# Problems in Antibody Design: A DUF2642 Domain-Containing Protein

The target is a DUF2642 domain-containing protein from Alicyclobacillaceae.

Target sequence: MTFQSMLSSFIGRIVEVFVPGSLFEGTLTSVRTSAIQVTEPPIVYSQPVVVTIPTDNIEYVRVLL

Starting antibody Fv, heavy and light chains: VH: QVQLQQSGAELVKPGASVKISCKASGVTSTRYLINWVKQRPGKGLEWIGQILMENGIANYNGKFKGKATLTADKSSSTAYMQLSSLSSEDSAVYFCARIDTDTEYIEMDYWGQGTSVTVSS VL: DIQMTQTTSSLSASLGDRVTISCRASQDIVRLLNWYQQKPDGTVKLLIYYADRLESGVPSRFSGSGSGTDYSLTISNLEQEDIATYFCQQYLQLPRTFGGGTKLEIK

Modelled complex:
Amino acid sequence: MTFQSMLSSFIGRIVEVFVPGSLFEGTLTSVRTSAIQVTEPPIVYSQPVVVTIPTDNIEYVRVLL
Amino acid sequence: QVQLQQSGAELVKPGASVKISCKASGVTSTRYLINWVKQRPGKGLEWIGQILMENGIANYNGKFKGKATLTADKSSSTAYMQLSSLSSEDSAVYFCARIDTDTEYIEMDYWGQGTSVTVSS
Amino acid sequence: DIQMTQTTSSLSASLGDRVTISCRASQDIVRLLNWYQQKPDGTVKLLIYYADRLESGVPSRFSGSGSGTDYSLTISNLEQEDIATYFCQQYLQLPRTFGGGTKLEIK
Repeated sequence: MTFQSMLSSFIGRIVEVFVPGSLFEGTLTSVRTSAIQVTEPPIVYSQPVVVTIPTDNIEYVRVLL
Repeated sequence: QVQLQQSGAELVKPGASVKISCKASGVTSTRYLINWVKQRPGKGLEWIGQILMENGIANYNGKFKGKATLTADKSSSTAYMQLSSLSSEDSAVYFCARIDTDTEYIEMDYWGQGTSVTVSS
Repeated sequence: DIQMTQTTSSLSASLGDRVTISCRASQDIVRLLNWYQQKPDGTVKLLIYYADRLESGVPSRFSGSGSGTDYSLTISNLEQEDIATYFCQQYLQLPRTFGGGTKLEIK
């Protein structure tokens, strides 16, 4: 079972994605072979909301709620 | 060309259970979600849950936890939904719909024909 | 949960007319919105994804627009086959949620 397969089952869930030196939190909206997309909901004044994270950069993912 | 074929209509008594099938044809992989949607007469659409065919992991609408159980048989490209402890509120048409997980956009691109479940006294 | 509201439940128009069906989300859904058509026989089809992208095989008289919380589906030059109920659906978060639907009838 691949990392991509496991993550694909959680599309639509809120996730925290840990990469070296950083953390992305948002809705997991896409899982592709070499990258995932996390869509951050707008918080007052914040832009933009879609983040593409290369799979090779991911240390681990925590699925919330 | 992808098609989703659902099992036939069910007439059931209160308290019983029913298991609805959704067979996919024309698919080239198991990397898709099968979503289940409830439609009561004259009402809108309610999302019940989704299951990834590849690994059988499901996510549920909290409203349907304990009511619906989703399973998948990837070797036959068939997803199942079991509804338990049926009551009149469960009388509805139930759709399955596919989300291809290999695309950039998340949409239910193919829908089954619907399965009518009628719970009679 | 994100609530989706279609305030117009039914709509009557003439062949050749232009109609607009509205959909409002309870929070910004960042254009993560699909439109579906349900024909009178119950069959459901995807029309529009990502707010304004036309699904393959859907006539160009269908178009979508909007951003933030406000979205719309426009049908120009209405044809008889457009008799259907139209649903919006957000896909930003689970549970996936639908608008209540707008039934279109043609005189």

Every structure and every binding outcome here is computed, not measured: effects are read from modelled complexes and how favorable their interfaces look.

## Heavy Asn55→Gln, heavy Thr103→Ile, light Leu92→Phe

Problem: Asn55 lies in CDR-H2, Thr103 in CDR-H3 and light Leu92 in CDR-L3. The edits lengthen an amide side chain, trade a hydroxyl for a greasy group and enlarge a hydrophobic residue. How does the starting design respond?

Solution: Together the edits are predicted to be deleterious, so the starting design remains the working design. Neither version is placed confidently on the target, so no contacts can explain the loss or assign it to one edit.

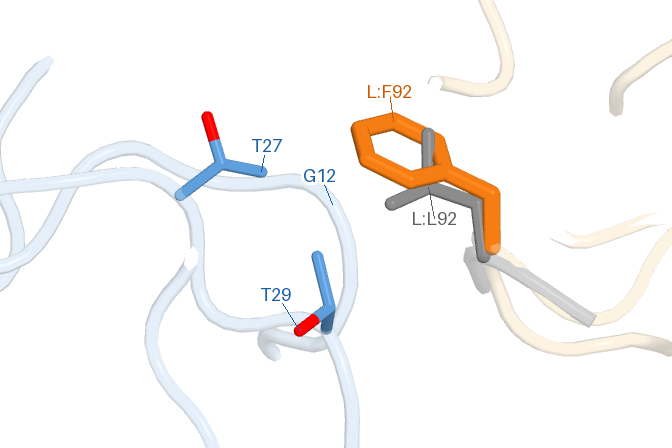
Light Leu92→Phe, old side chain gray and new one orange, beside target Gly12, Thr27 and Thr29 in blue, with the old binder laid onto the new pose. Here and below, any dashes link polar atoms that lie close in one sampled model; only those that persist from model to model count as bonds in the text.

## Light Leu32→Tyr, light Leu94→Arg

Problem: Both residues sit in light-chain loops, Leu32 in CDR-L1 and Leu94 in CDR-L3. One edit brings in an aromatic ring with a hydroxyl, the other a positive charge. Does the pair help?

Solution: The pair is computed to be unfavorable, and the working design is kept. With no reliable placement before or after, the model cannot say which edit is at fault.

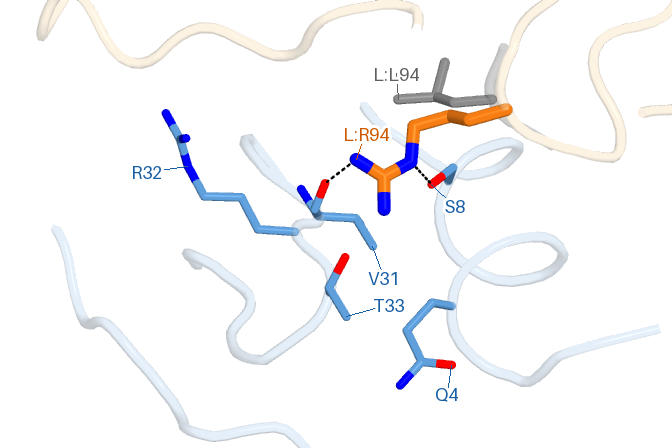
Light Leu94→Arg beside target Gln4, Ser8, Val31, Arg32 and Thr33, with the old binder laid onto the new pose.

## Light Leu94→Ile

Problem: This edit returns to light position 94 in CDR-L3, but exchanges one hydrophobic side chain for another of the same size. What changes?

Solution: Very little: the edit is predicted to be neutral, and the working design does not change. Ile94 shares a backbone-to-backbone hydrogen bond with the target's Gly12 and rests against Gly12 and Arg13. Leu94 has no trusted placement for comparison, but the similar size and greasiness of the two side chains probably account for the small effect.

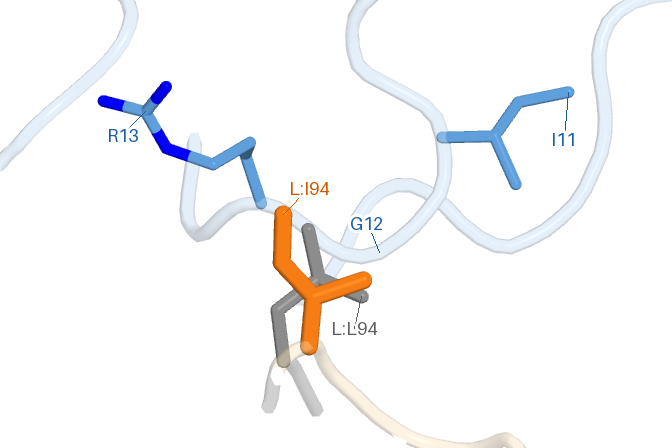
Light Leu94→Ile beside target Ile11, Gly12 and Arg13.

## Heavy Leu33→Gln, heavy Thr101→Phe, light Leu32→Tyr

Problem: Leu33 belongs to CDR-H1, Thr101 to CDR-H3 and light Leu32 to CDR-L1. The first edit adds polarity, and the other two add aromatic rings. Is the trio an improvement?

Solution: It is predicted to destabilize the complex, and the working design stands. Tyr32 has now been in two losing sets, but never alone, so it cannot be blamed. Once more, the interface is too uncertain to supply a reason.

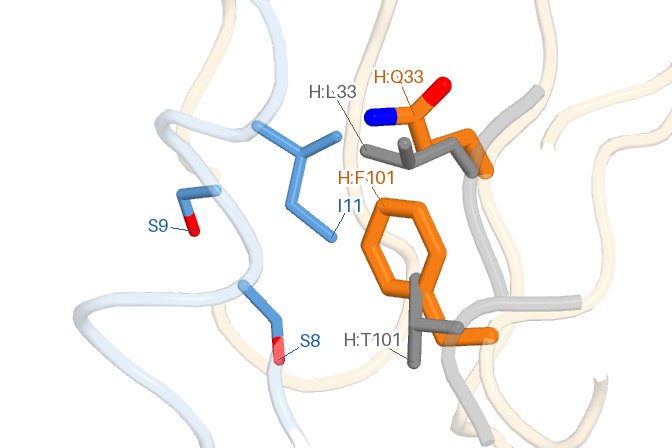
Heavy Thr101→Phe and heavy Leu33→Gln beside target Ser8, Ser9 and Ile11.

## Heavy Leu52→Glu

Problem: Leu52 is a hydrophobic residue in CDR-H2. Can a negatively charged side chain take its place?

Solution: The model expects a loss, and the working design is retained. As the only edit in the trial, Leu52→Glu accounts for the result by itself. No dependable contacts are available, but a plausible inference is that this position favors a greasy side chain over a charged one.

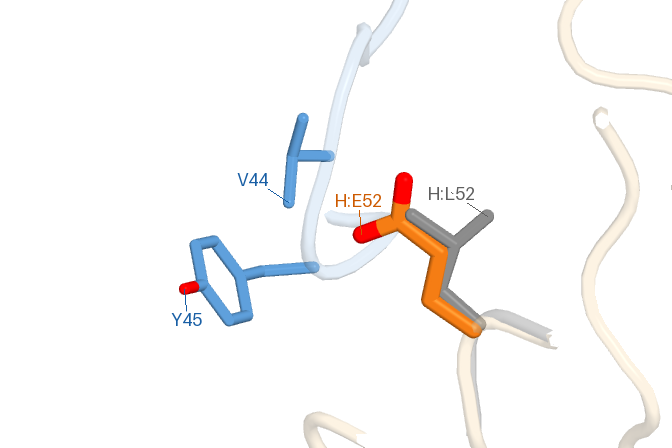
Heavy Leu52→Glu beside target Val44 and Tyr45, with the old binder laid onto the new pose.

## Heavy Arg31→Leu, light Leu32→Tyr

Problem: In CDR-H1, Arg31 gives up its charge for a hydrophobic side chain. In CDR-L1, light Leu32 becomes tyrosine again, this time with a different partner. What is the combined effect?

Solution: The pair is predicted to stabilize the complex, and both edits enter the working design. The old residues had no confident placement, whereas the new ones do: Leu31 packs against the target's Ser5, while light Tyr32 hydrogen-bonds to Thr29 and Thr39 and lies against both. Tyrosine's mix of ring and hydroxyl may suit these threonines, though the trial does not separate its share from that of Leu31.

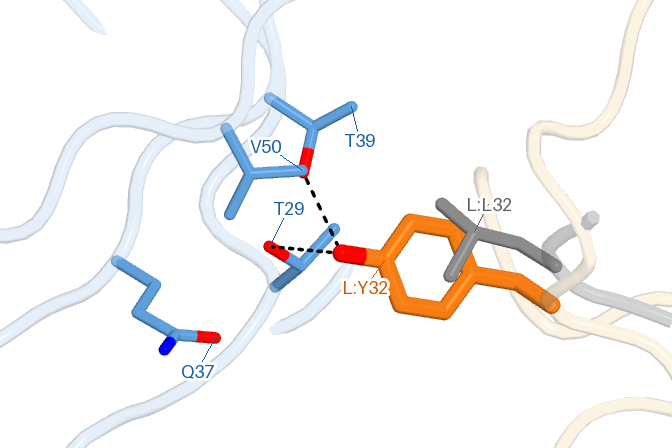
Light Leu32→Tyr beside target Thr29, Gln37, Thr39 and Val50.

## Heavy Asn55→Thr

Problem: Asn55, in CDR-H2, loses its amide and gains a smaller side chain carrying both a hydroxyl and a methyl. Is that a good exchange?

Solution: It is computed to be favorable, and Thr55 joins the working design. Asn55 packed on the target's Met1 and hydrogen-bonded to Ser9 and to the backbone of Ser5. Thr55 keeps the Ser9 bond and packs on both Met1 and Ser5. Threonine's methyl may favor that packing, but the contacts do not fully explain the gain: heavy Glu54 loses a hydrogen bond to Ser5, heavy Ile57 its packing on Met1, and light Leu92 its packing on Thr27.

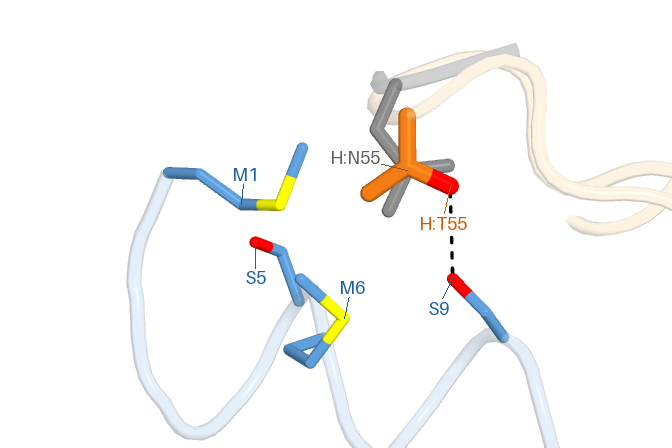
Heavy Asn55→Thr beside target Met1, Ser5, Met6 and Ser9.

## Heavy Ile57→Val, heavy Thr101→Ile

Problem: Ile57 in CDR-H2 is trimmed slightly, while Thr101 in CDR-H3 swaps its hydroxyl for more hydrophobic bulk. Are such modest edits tolerated?

Solution: No; a large predicted loss follows, and the working design is unchanged. Ile57 had packed on the target's Met6, Ser9 and Phe10, and Thr101 on Ser8 and Ile11. Neither replacement has a confident placement. Valine's smaller size may fill the space near Phe10 less well, but the two edits were not tested apart.

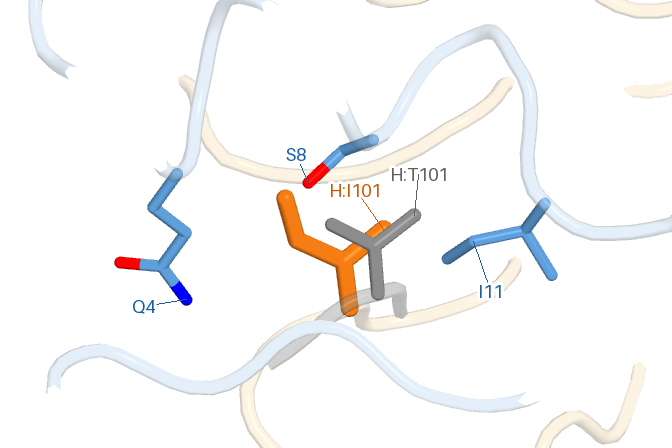
Heavy Thr101→Ile beside target Gln4, Ser8 and Ile11.

## Heavy Leu31→Phe, heavy Leu52→Ile

Problem: Both edits keep the side chain hydrophobic. Leu31 in CDR-H1 becomes a larger aromatic, and Leu52 in CDR-H2 becomes its own isomer. Is greasiness enough?

Solution: Apparently not, since the pair is predicted to be strongly deleterious, and the working design holds. Leu31 had packed on the target's Ser5, and Leu52 on Ser5, Ser8 and Ser9; the variant has no trustworthy placement. Shape may matter here as well as hydrophobicity, though either edit could be responsible.

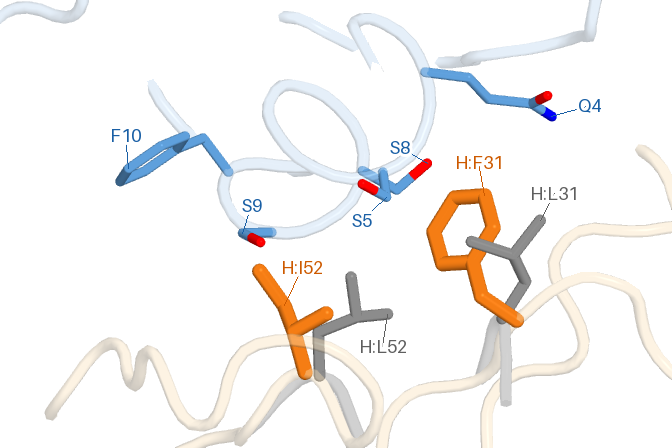
Heavy Leu31→Phe and heavy Leu52→Ile beside target Gln4, Ser5, Ser8, Ser9 and Phe10, with the variant laid onto the earlier design's pose.

## Heavy Leu31→Thr, heavy Ile106→Trp, light Val30→Arg

Problem: Leu31 in CDR-H1 becomes smaller and more polar, Ile106 in CDR-H3 becomes a large aromatic, and light Val30 in CDR-L1 gains a positive charge. What does the complex make of them?

Solution: It is predicted to be severely destabilized, so none of the three is carried forward. In the working design, Leu31 meets the target's Ser5, Ile106 packs on Ile11, and light Val30 packs on Thr39 and Pro48. No confident interface remains afterward. A charge in place of valine beside Pro48 is one likely cost, but the trial cannot isolate it.

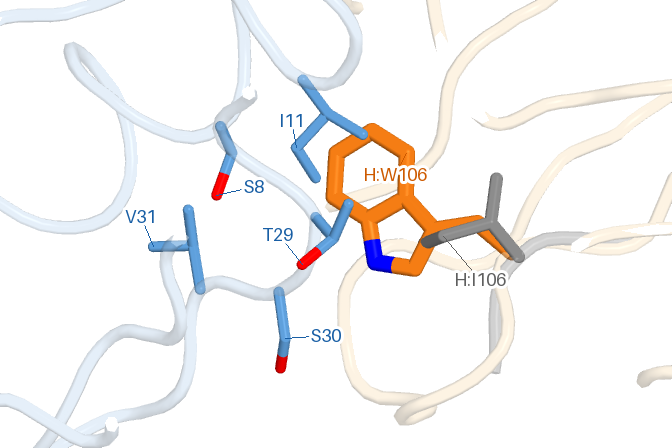
Heavy Ile106→Trp beside target Ser8, Ile11, Thr29, Ser30 and Val31, with the variant laid onto the earlier design's pose.

## Heavy Leu33→Gln, heavy Thr55→Val, heavy Asp102→Tyr

Problem: Leu33 in CDR-H1 turns polar, Thr55 in CDR-H2 loses its hydroxyl, and Asp102 in CDR-H3 loses its negative charge. Which way does the prediction go?

Solution: Strongly against the edits, and the working design remains in place. Leu33 had only grazed the target's Ser8, but Thr55 packed on Met1 and Ser5 and hydrogen-bonded to Ser9. Asp102 hydrogen-bonded to Gln4, made a backbone hydrogen bond to Arg32 and formed a salt bridge with Arg32. Tyrosine has no negative charge with which to keep that salt bridge, a probable part of the loss, although the edits came as a set.

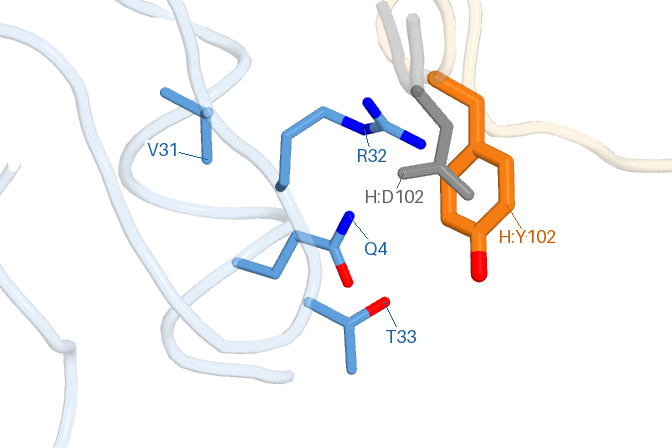
Heavy Asp102→Tyr beside target Gln4, Val31, Arg32 and Thr33, with the variant laid onto the earlier design's pose.

## Heavy Thr103→Leu, heavy Glu104→Trp, heavy Glu107→Arg

Problem: All three edits fall in CDR-H3. Thr103 becomes hydrophobic, Glu104 becomes a broad aromatic, and Glu107 reverses its charge. What happens?

Solution: A large predicted gain results, and all three edits join the working design. Thr103 and Glu104 had made only slight contact with the target's Ser30 and Arg32. Now Leu103 makes a backbone hydrogen bond to Ser30, and Trp104 spreads over Ser30, Arg32, Ala35 and Gln37. Position 107 has no steady target contact before or after. Elsewhere, heavy Glu54 gains a hydrogen bond to Ser5, and Asp102 adds packing on Arg32. Tryptophan's large surface probably contributes, but the edits were not separated.

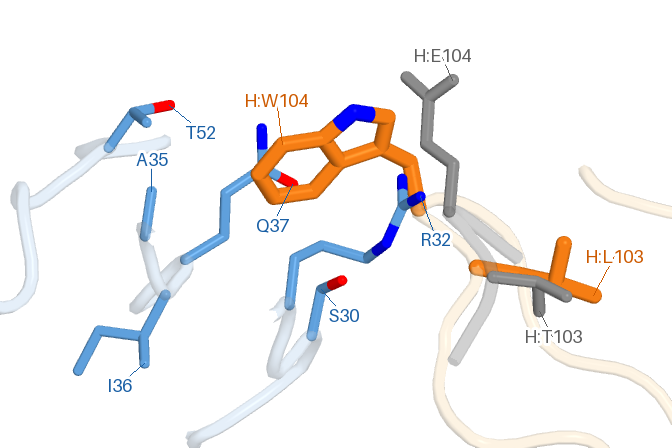
Heavy Glu104→Trp and heavy Thr103→Leu beside target Ser30, Arg32, Ala35, Ile36, Gln37 and Thr52.

## Heavy Gln50→Trp, heavy Ile106→Tyr, light Leu94→Asn

Problem: Gln50 in CDR-H2 and Ile106 in CDR-H3 both become large aromatics, while light Leu94 in CDR-L3 becomes smaller and polar. Do they suit the working design?

Solution: The trio is computed to be highly unfavorable, and the working design survives intact. Gln50's side chain had hydrogen-bonded to the backbone of the target's Ile11, while Ile106 only skimmed Ile11 and Thr29. Light Leu94 shared a backbone-to-backbone hydrogen bond with Gly12 and packed on Gly12 and Arg13. The variant has no confident placement; asparagine's polarity may weaken the packing at position 94, but the other edits could matter as much.

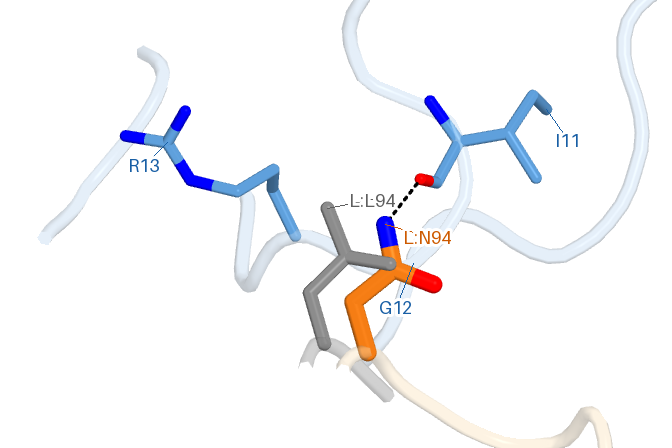
Light Leu94→Asn beside target Ile11, Gly12 and Arg13.

## Heavy Leu31→Ser, heavy Thr101→Tyr

Problem: Leu31 in CDR-H1 shrinks to a small polar residue, while Thr101 in CDR-H3 grows into an aromatic that keeps a hydroxyl. Can one compensate for the other?

Solution: The prediction says no: the loss is large, and the working design is preserved. Leu31 had packed on the target's Gln4 and Ser5, whereas Ser31 makes no steady contact, plausibly because it is so much smaller. Tyr101 packs on Gln4 and Ser8, where Thr101 had packed on Ser8 and Ile11. The separate costs remain unknown.

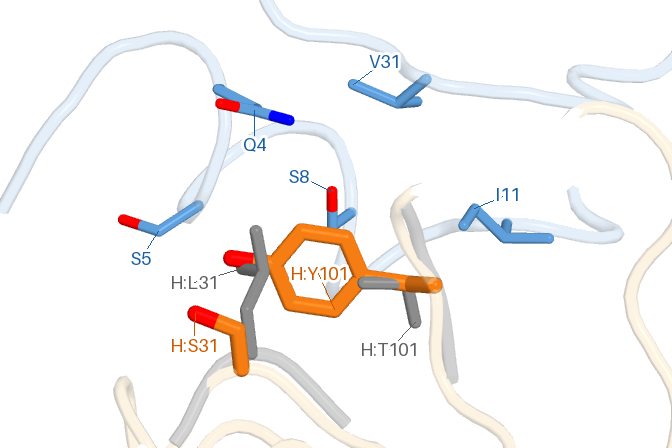
Heavy Thr101→Tyr and heavy Leu31→Ser beside target Gln4, Ser5, Ser8, Ile11 and Val31.

## Heavy Leu52→Phe, heavy Leu103→Phe, light Leu92→Ile

Problem: Leu52 in CDR-H2 and Leu103 in CDR-H3 each become phenylalanine, and light Leu92 in CDR-L3 becomes isoleucine. Every side chain stays hydrophobic. Does the interface hold?

Solution: The set is predicted to be strongly destabilizing, and the working design is left as it was. Phe52 still packs on the target's Ser5, Ser8 and Ser9, as Leu52 did. Phe103, however, loses the backbone hydrogen bond to Ser30, and light Ile92 only brushes Thr27 and Thr39, where Leu92 had packed. Heavy Glu54 loses its contacts with Ser5, and Asp102 its packing on Arg32. New contacts from Ile106 to Ile11 and from light Tyr32 to Gln37 evidently do not compensate. The added bulk of phenylalanine may disturb the fit, but no single edit can be singled out.

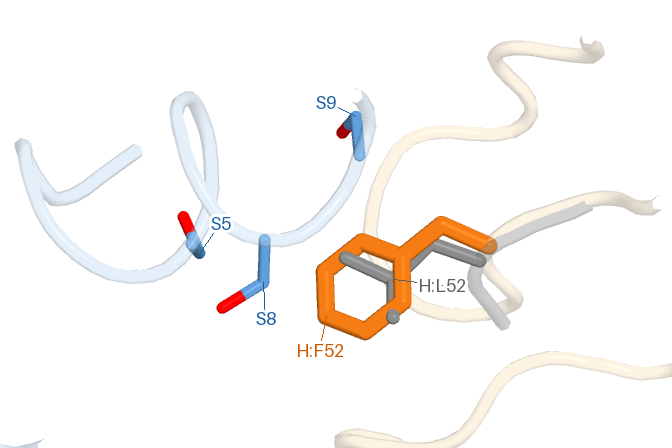
Heavy Leu52→Phe beside target Ser5, Ser8 and Ser9.

## The best design

The best design overall is the one carrying heavy Arg31→Leu, Asn55→Thr, Thr103→Leu, Glu104→Trp and Glu107→Arg, with light Leu32→Tyr. It is predicted to be far better than the start, and its modelled interface earns moderate confidence.

Final antibody Fv, heavy and light chains: VH: QVQLQQSGAELVKPGASVKISCKASGVTSTLYLINWVKQRPGKGLEWIGQILMETGIANYNGKFKGKATLTADKSSSTAYMQLSSLSSEDSAVYFCARIDTDLWYIRMDYWGQGTSVTVSS VL: DIQMTQTTSSLSASLGDRVTISCRASQDIVRYLNWYQQKPDGTVKLLIYYADRLESGVPSRFSGSGSGTDYSLTISNLEQEDIATYFCQQYLQLPRTFGGGTKLEIK

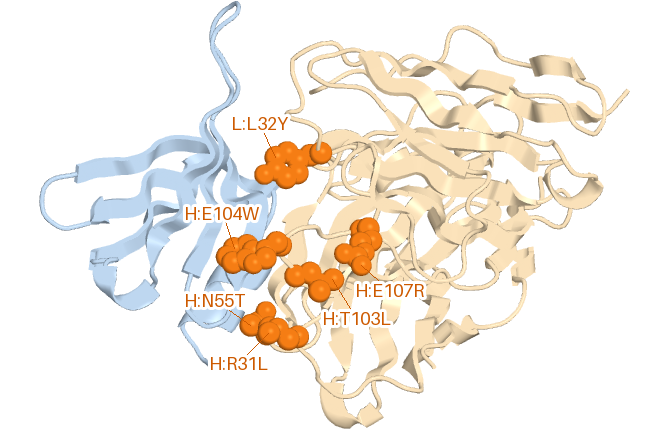
The whole final complex, target pale blue and binder pale orange, with the side chains that differ from the start shown as orange spheres.

## What this target wants from a binder

The predictions favor a hydrophobic heavy-chain patch over the target's Gln4 to Ile11 stretch. Leucine is preferred at heavy 31 and 52, and isoleucine at 57. Glutamate at 52 is disfavored on its own evidence; the other replacements at these positions failed only in combinations. Heavy 55 suits threonine, which pairs packing with a hydrogen bond, and this is the one gain traced to a single edit.

Around Arg32, the model favors a negative charge at heavy 102 and a broad aromatic at 104, with leucine at 103. Gln50 and Thr101 are best left alone, since every set that changed them lost.

On the light chain, tyrosine at 32 appears to suit Thr29 and Thr39, though it succeeded only alongside heavy Leu31. Small or medium hydrophobic residues fit at 30, 92 and 94. Leucine and isoleucine are interchangeable at 94, while sets with arginine or asparagine there lost. What to avoid, then, is charge or extra bulk where a compact greasy side chain already packs, with the caution that most of these warnings come from edits made together.